Target, the flagellar assembly factor FliW from Bacillaceae: MDISTKYNGMISVEEEQFFHFESGLPAFEDEHVFVLLPLEEGAPFFVLQSIKSKEVAFICVEPFNYVAEYKVELPDSLLKSLCINSQEEVAILVLLTIKEPFQDSTANLQAPIVLNAQNKLGKQFVINESAYQTKQAIFKEMAVKGGE

Starting minibinder, 87 residues: NSLSASELKSQMGFSDENDPFENPTEKQIKHGAKMFKRELKKKRKVASKKGLKKLDKIEKNAKKFIKKKDLLAILLLVIWLYYLKVN

Structure prediction before any mutation:
């Protein structure tokens, strides 16, 4: 199946690659099927791309390499809705908003994308009662020294 | 606990207006390329032989994005290099 993508042009994808979001995403509830594309081979960045809508695409990363002590406790209701039976099935991504300058880029740490990598179900899950923010800067240690 | 439409649209890299990376200036591209070259130089100093091969591949791809004036991709590569382990 050939699809139009926001960042990768026209690509060919197989149905085995499709992630299914039963309720879509907040503000995009009619978008039920996505593919998870690497931005570049070996890069840590992914694009969560709608198969239906070229312009509906989200840049994301696995947060654990960028946010020390990031913790997500998944409630039983979420585990059931995604049919998650073991930790090995779980993938956690956070959506990025890339900015100029890039050190000001943010991640939505409050509402990770939770995937079952085995059966390809997904949901954006809002963490209750945490200090995590929807626009949390995570690249500030890359700040450029003053006086350049 | 819900996300607003405005918050989620911001996560796609644009506001209620146009995508801020759609028409980058030449100065922005040159600055991004300079940042990339700086990080690449730092990583080459400490890289193993295997790390150097990986850096060469990343540099080839960065040159393509610089030619295309793809500021978003250039900045993502700078971030990747910063966190990449090559020793």
């Amino acid at each position: 199946m050939d699809i139009s993508t926001k960042y990768n042009g026209m690509i060919s994808v197989e149905e085995e690659q499709f992630f299914h979001f039963e309720s879509g995403l907040p503000a995009f509830e009619d978008e039920h099927v996505f593919v998870l594309l690497p931005l570049e081979e070996g890069a840590p960045f992914f694009v969560l791309q709608s198969i239906k809508s070229k312009e509906v695409a989200f840049i994301c990363v696995e947060p654990f390499n960028y946010v020390a002590e990031y913790k997500v406790e998944l409630p039983d209701s979420l585990l059931k809705s995604l049919c998650i039976n073991s930790q090995e099935e779980v993938a956690i991504l956070v959506l990025l908003t890339i900015k100029e300058p890039f050190q000001d880029s943010t991640a939505n740490l409050q509402a990770p994308i939770v995937l079952n990598a085995q059966n390809k179900l997904g949901k954006q899950f809002v963490i209750n009662e945490s200090a995590y923010q929807t626009k949390q800067a995570i690249f500030k240690e890359m700040a450029v020294k003053g006086g350049e | 606990n819900s996300l607003s439409a405005s918050e989620l649209k911001s996560q796609m890299g644009f506001s209620d207006e146009n995508d801020p990376f759609e028409n980058p200036t030449e100065k922005q591209i040159k600055h991004g390329a300079k940042m990339f070259k700086r990080e690449l130089k730092k990583k080459r100093k400490v890289a193993s032989k295997k790390g150097l091969k990986k850096l060469d591949k990343i540099e080839k791809n960065a040159k393509k994005f610089i030619k295309k004036k793809d500021l978003l991709a250039i900045l993502l590569l700078v971030i990747w290099l910063y966190y990449l382990k090559v020793n």

The site centred on hydrophobic strand residues of FliW and the surrounding loops. Binder helix 4 laid L72, L76, I79 and W80 across a surface that included target P44, F45, I59, I98 and F102, while helix 1 reached a patch around target F28, F58 and L95. All structures and outcomes here were computed, with predicted interface quality standing in for measured affinity. Each candidate was made from the baseline, the best design up to that point, and compared with it.

Candidate 1, Q11L/W80Y, was a poorer predicted binder than the starting design. Binder Q11, in helix 1, had hydrogen-bonded to target N108, and W80 had covered the target loop at E40, G42, A43 and P44. Leucine lacks the polar amide and tyrosine has a smaller ring, so either replacement could have hurt. No reliable pose emerged to show what the new side chains did.

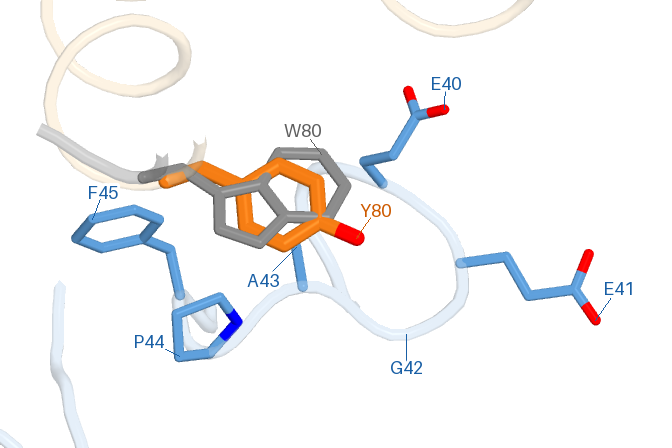
Binder W80Y beside target E40 to F45, with the old side chain gray, the new one orange and target residues blue. These views use one predicted model apiece and draw its polar contacts as dashes; the discussion ignores those that don't recur across predictions.

Candidate 2, I79F, also gave a poorer predicted binder. The isoleucine in helix 4 had sat among target F45, F102, F139 and M142. Phenylalanine is hydrophobic too, but its larger, rigid ring may have crowded this pocket. The modelled complex was too uncertain to confirm that.

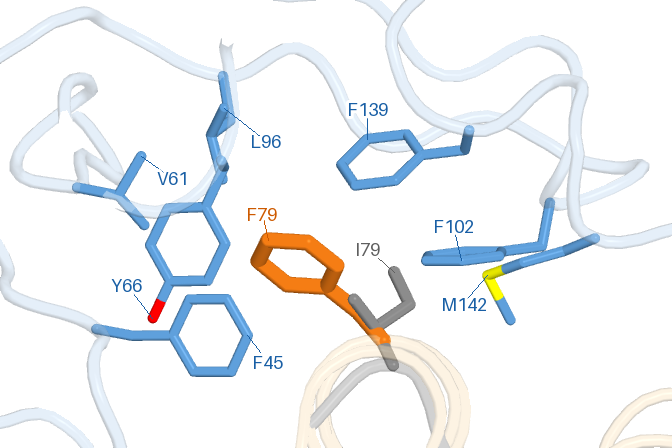
Binder I79F among target F45, Y66, F102, F139 and M142.

With L76V, candidate 3 was about as good a predicted binder as the baseline, which stayed in place. Leucine had reached from helix 4 to target L39, F45, I59 and I98, whereas the shorter valine kept only L39 and F45. Elsewhere, binder Q11 traded target N108 for T134, and binder F65 met target E40. The position apparently tolerated a smaller aliphatic group.

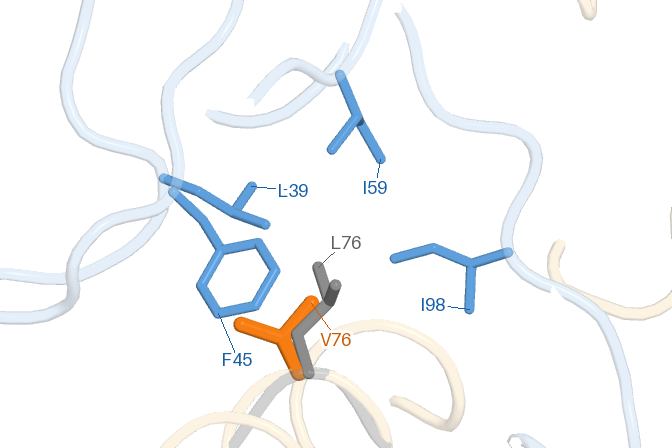
Binder L76V with target L39, F45, I59 and I98.

Candidate 4 carried K57R/L76P and was a far poorer predicted binder, with no dependable placement on FliW. Binder K57, in helix 3, had formed a salt bridge with target E41, and arginine preserved the positive charge. Proline, however, removed the leucine side chain and a backbone hydrogen-bond donor within helix 4. Distortion of that helix seemed the likelier cause, although the replacements were not separated.

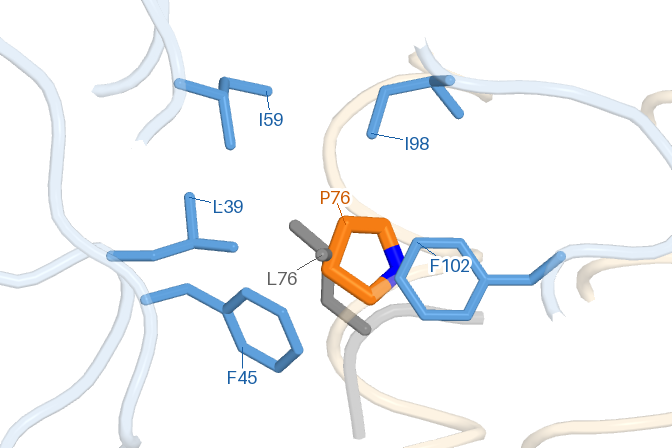
Binder L76P with target L39, F45, I59, I98 and F102.

A5K/F14Y made candidate 5 a better predicted binder. Binder F14, in a loop, had only grazed target K6. In a shifted pose, Y14 lay against target F28, F58 and L95 and hydrogen-bonded to Q124 and the backbone of P26. Binder position 5, in helix 1, merely brushed target A27 before and after. The contacts thus pointed to tyrosine, whose ring and hydroxyl suit a hydrophobic patch with a polar edge, though it was not tested alone. Both replacements entered the baseline.

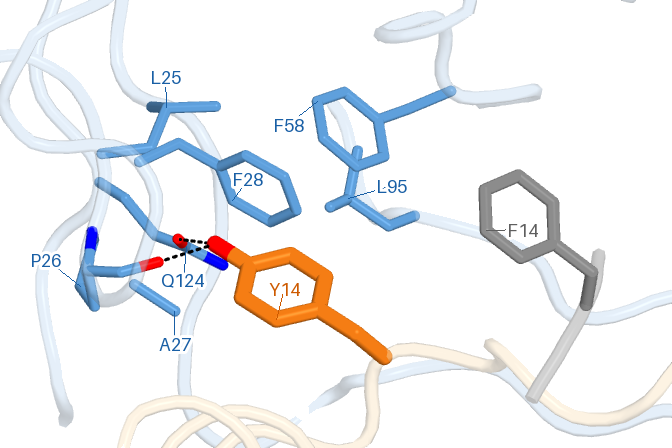
Binder F14Y near target P26, F28, F58, L95 and Q124, with the old binder laid onto the new pose.

Candidate 6, K9L/W80Y, came out a poorer predicted binder. In helix 1, binder K9 had rested against target A27 and F28, and leucine retained only F28. Binder Y80 kept target A43 and P44 but exchanged G42 for F45. Nearby, binder L75 and V78 lost touch with target I98 and F102, respectively. This pairing could not show which replacement was responsible.

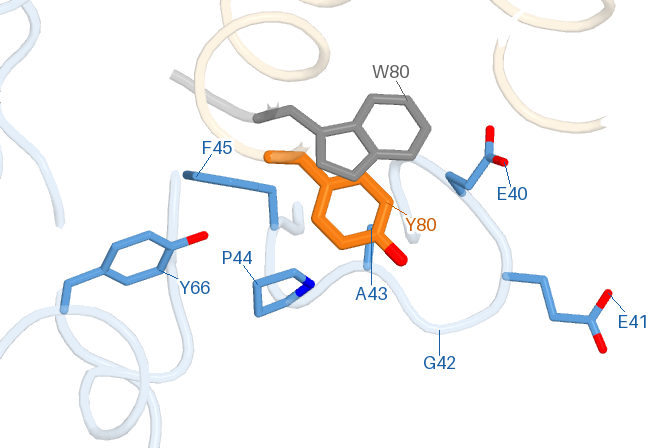
Binder W80Y with target E40 to F45 and Y66.

W80Y alone, candidate 7, was a poorer predicted binder as well. The tyrosine still covered target G42, A43 and P44 and added a hydrogen bond to the G42 backbone, while binder L75 lost target I98. The broad indole of tryptophan probably fitted this loop of small residues in a way that the new hydrogen bond could not make up for.

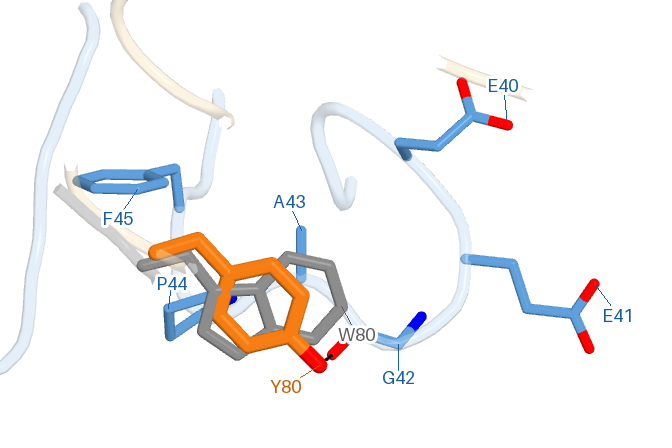
Binder W80Y against target G42, A43, P44 and their neighbours.

Candidate 8 combined Q11L/L72F and proved a far poorer predicted binder. Binder Q11 had made a backbone hydrogen bond with target T134, and L72 in helix 4 had nestled among target Y7, I59 and I98. An aromatic ring may have been too bulky there, or the loss of glutamine may have mattered. Without a trustworthy pose, the cause stayed open.

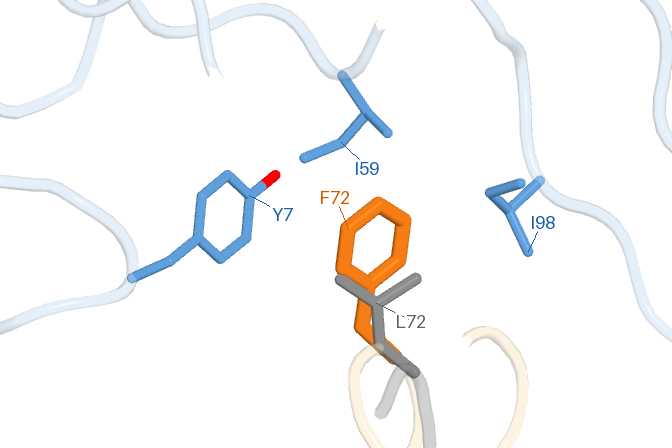
Binder L72F with target Y7, I59 and I98.

A poorer predicted binder resulted from Q11N/Q28G, candidate 9. Binder N11 hydrogen-bonded to target T134 and made a backbone bond with N108, but binder M12 lost its own bond to N108, and Y14 lost target L95 and Q124. In helix 2, glycine erased a faint contact with target E100. The shorter amide may have displaced its neighbours, and glycine may have loosened its helix.

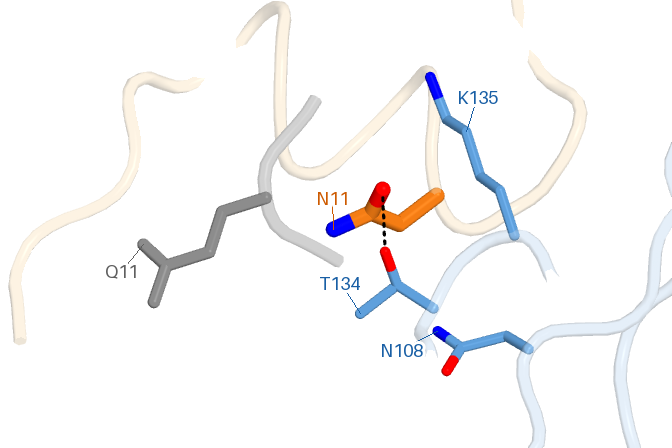
Binder Q11N near target N108, T134 and K135, with the old binder laid onto the new pose.

Candidate 10, A73K, was a better predicted binder and became the baseline. Alanine at this helix 4 position had made no consistent contact. Lysine reached target L39 and hydrogen-bonded to the backbone of target Y7, plausibly because it combines a long hydrocarbon stem with a polar tip. Binder F65 also met target E40, and binder S10 gained a backbone hydrogen bond with target K135.

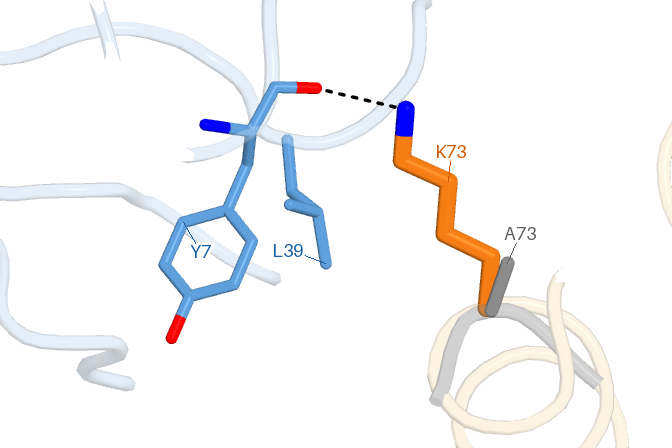
Binder A73K with target Y7 and L39.

S15D/L75Y, candidate 11, yielded a better predicted binder. Binder S15, in a loop, had lacked a steady partner, whereas aspartate formed salt bridges with target K99 and K135. In helix 4, Y75 kept leucine's contact with target F102, added I98 and hydrogen-bonded to E100. The hydrogen bonds from binder S10 and K73 disappeared. Charge matching and the polar aromatic ring could each have helped, and both replacements were carried forward.

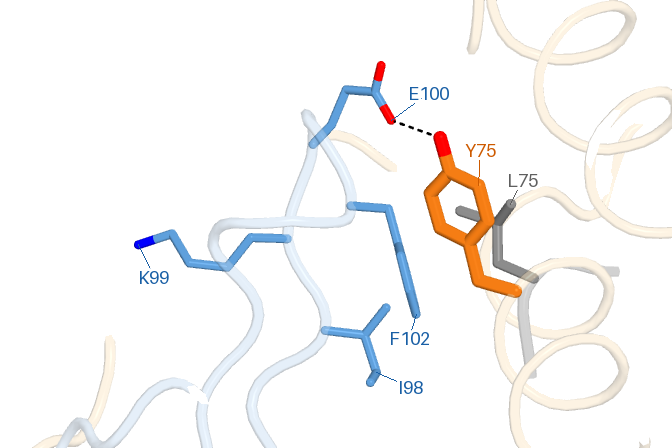
Binder L75Y with target I98, K99, E100 and F102.

Candidate 12, S10E, was neither a better nor a poorer predicted binder and was not retained. Serine in helix 1 had scarcely reached target K135, and glutamate formed a salt bridge with it. Since binder D15 already paired with that lysine, another acid may have had little to add.

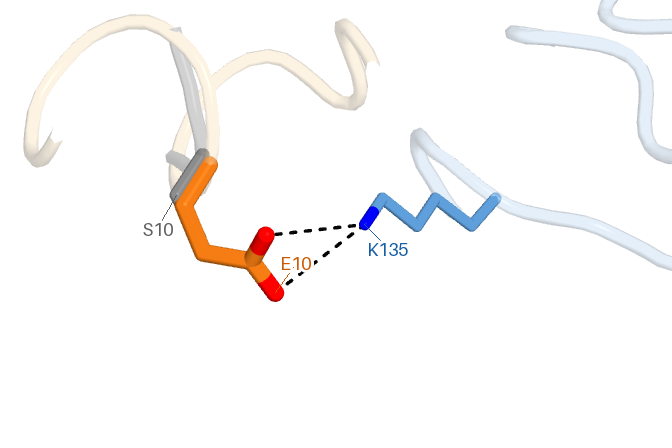
Binder S10E beside target K135.

M35V/W80Y left candidate 13 a poorer predicted binder. In helix 2, methionine had spanned target F102 and V144, while valine reached only F102. Binder Y80 again hydrogen-bonded to the target G42 backbone and stayed against A43, P44 and F45, but binder D15 lost its salt bridge with target K99. The result matched that of W80Y alone, so the effect of M35V remained unclear.

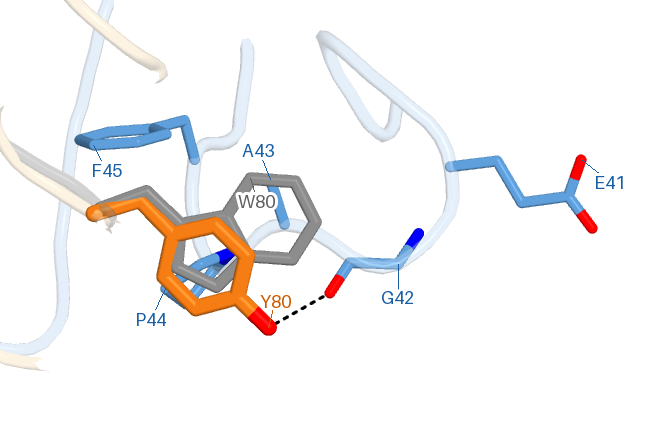
Binder W80Y with target E41, G42, A43, P44 and F45.

Candidate 14, G13E/K73N, ranked as a poorer predicted binder. The binder's loop glycine had lain lightly against target T97, T134 and K135, and glutamate only skimmed K99. Asparagine at binder position 73 largely gave up target L39. The pose shifted, and binder K5 gained a salt bridge with target E29 while Y14 lost target F58. Reduced loop flexibility or the shorter reach of asparagine could have contributed.

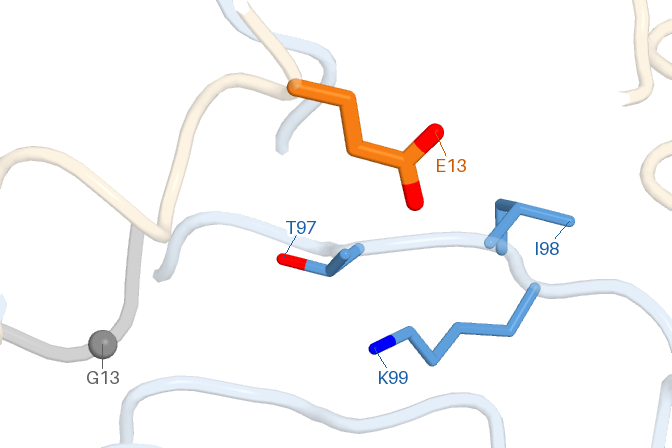
Binder G13E near target T97, I98 and K99, with the old binder laid onto the new pose.

With Y14I/Q28K, candidate 15 was a poorer predicted binder. Isoleucine hardly reached target F28 and F58, and it lost tyrosine's contact with L95 and hydrogen bond to Q124. Binder K28 leaned on target E100, as glutamine had. Removing the tyrosine was therefore the more plausible cause, in keeping with candidate 5.

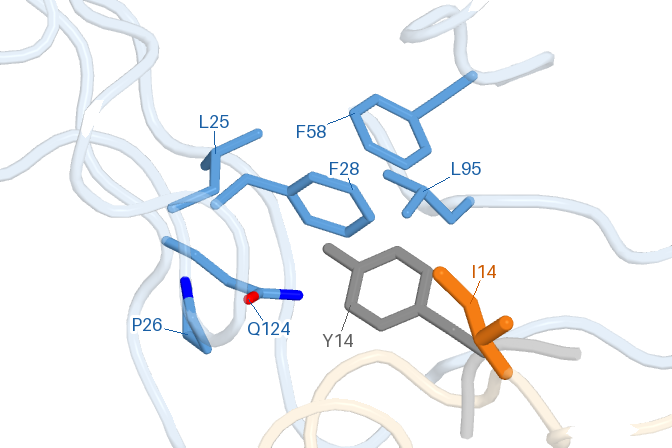
Binder Y14I with target P26, F28, F58, L95 and Q124.

Candidate 16, F21N/N61L, was a better predicted binder, and both replacements were kept. Binder F21, in a loop, had rested on target I98 and K99, whereas asparagine found no lasting partner. Its neighbours engaged instead: binder E17 made a backbone hydrogen bond with target K99, N18 paired backbone to backbone with target E100, and P20 settled on target I98. Binder L72 lost target Y7 and I98, and position 61 in helix 3 remained in only slight contact with target E40. Removing the ring may have let the loop lie closer, but neither new side chain's contacts explained the gain.

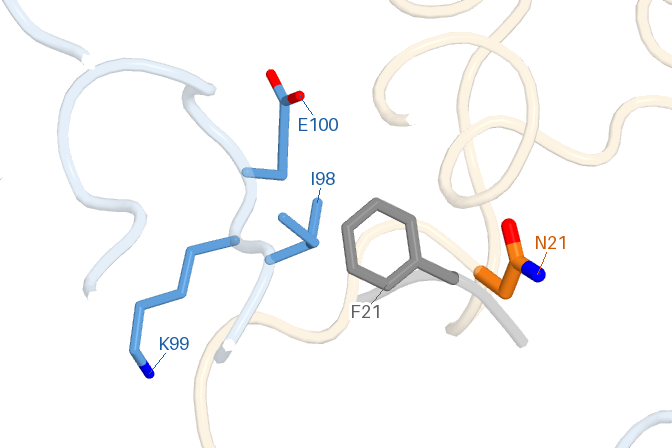
Binder F21N with target I98, K99 and E100.

Candidate 16 was the best design overall, carrying A5K/F14Y/S15D/F21N/N61L/A73K/L75Y. It was a far better predicted binder than the starting design, and its interface was modelled with confidence.

Final sequence: NSLSKSELKSQMGYDDENDPNENPTEKQIKHGAKMFKRELKKKRKVASKKGLKKLDKIEKLAKKFIKKKDLLKIYLLVIWLYYLKVN

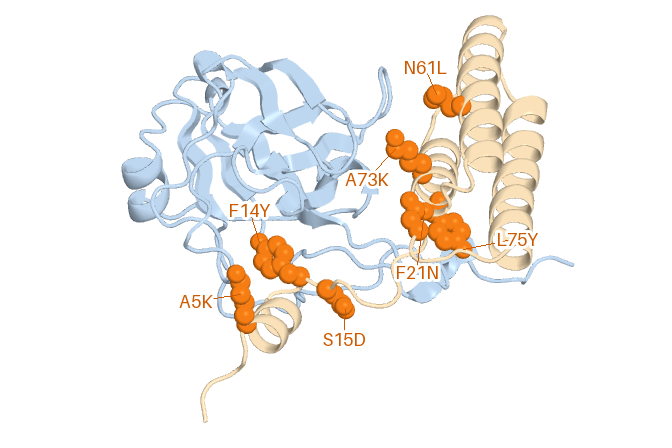
The whole final complex, with the target pale blue, the binder pale orange and side chains that differ from the start as orange spheres.

Against FliW, the predictions favored a hydrophobic face on binder helix 4. Aliphatic L72, L76 and I79 covered the surface around target F45, I59 and F102, with valine tolerated at 76, and W80 lay over target G42 to F45. At the edge of this face, a long lysine at binder position 73 was preferred to alanine and reached target L39.

The favored designs also placed tyrosines where hydrophobic and polar groups met: binder Y14 by target F28, F58 and Q124, and binder Y75 by target I98, F102 and E100. Binder D15 supplied an acid for target K99 and K135, and the loop that followed made backbone hydrogen bonds. These features arrived through paired replacements, so their individual worth was inferred.

The predictions most consistently disfavored tyrosine in place of binder W80, and they also went against phenylalanine at 79. On the less direct evidence of paired replacements, they favored avoiding proline at 76, phenylalanine at 72, isoleucine at 14, and leucine or asparagine at 11.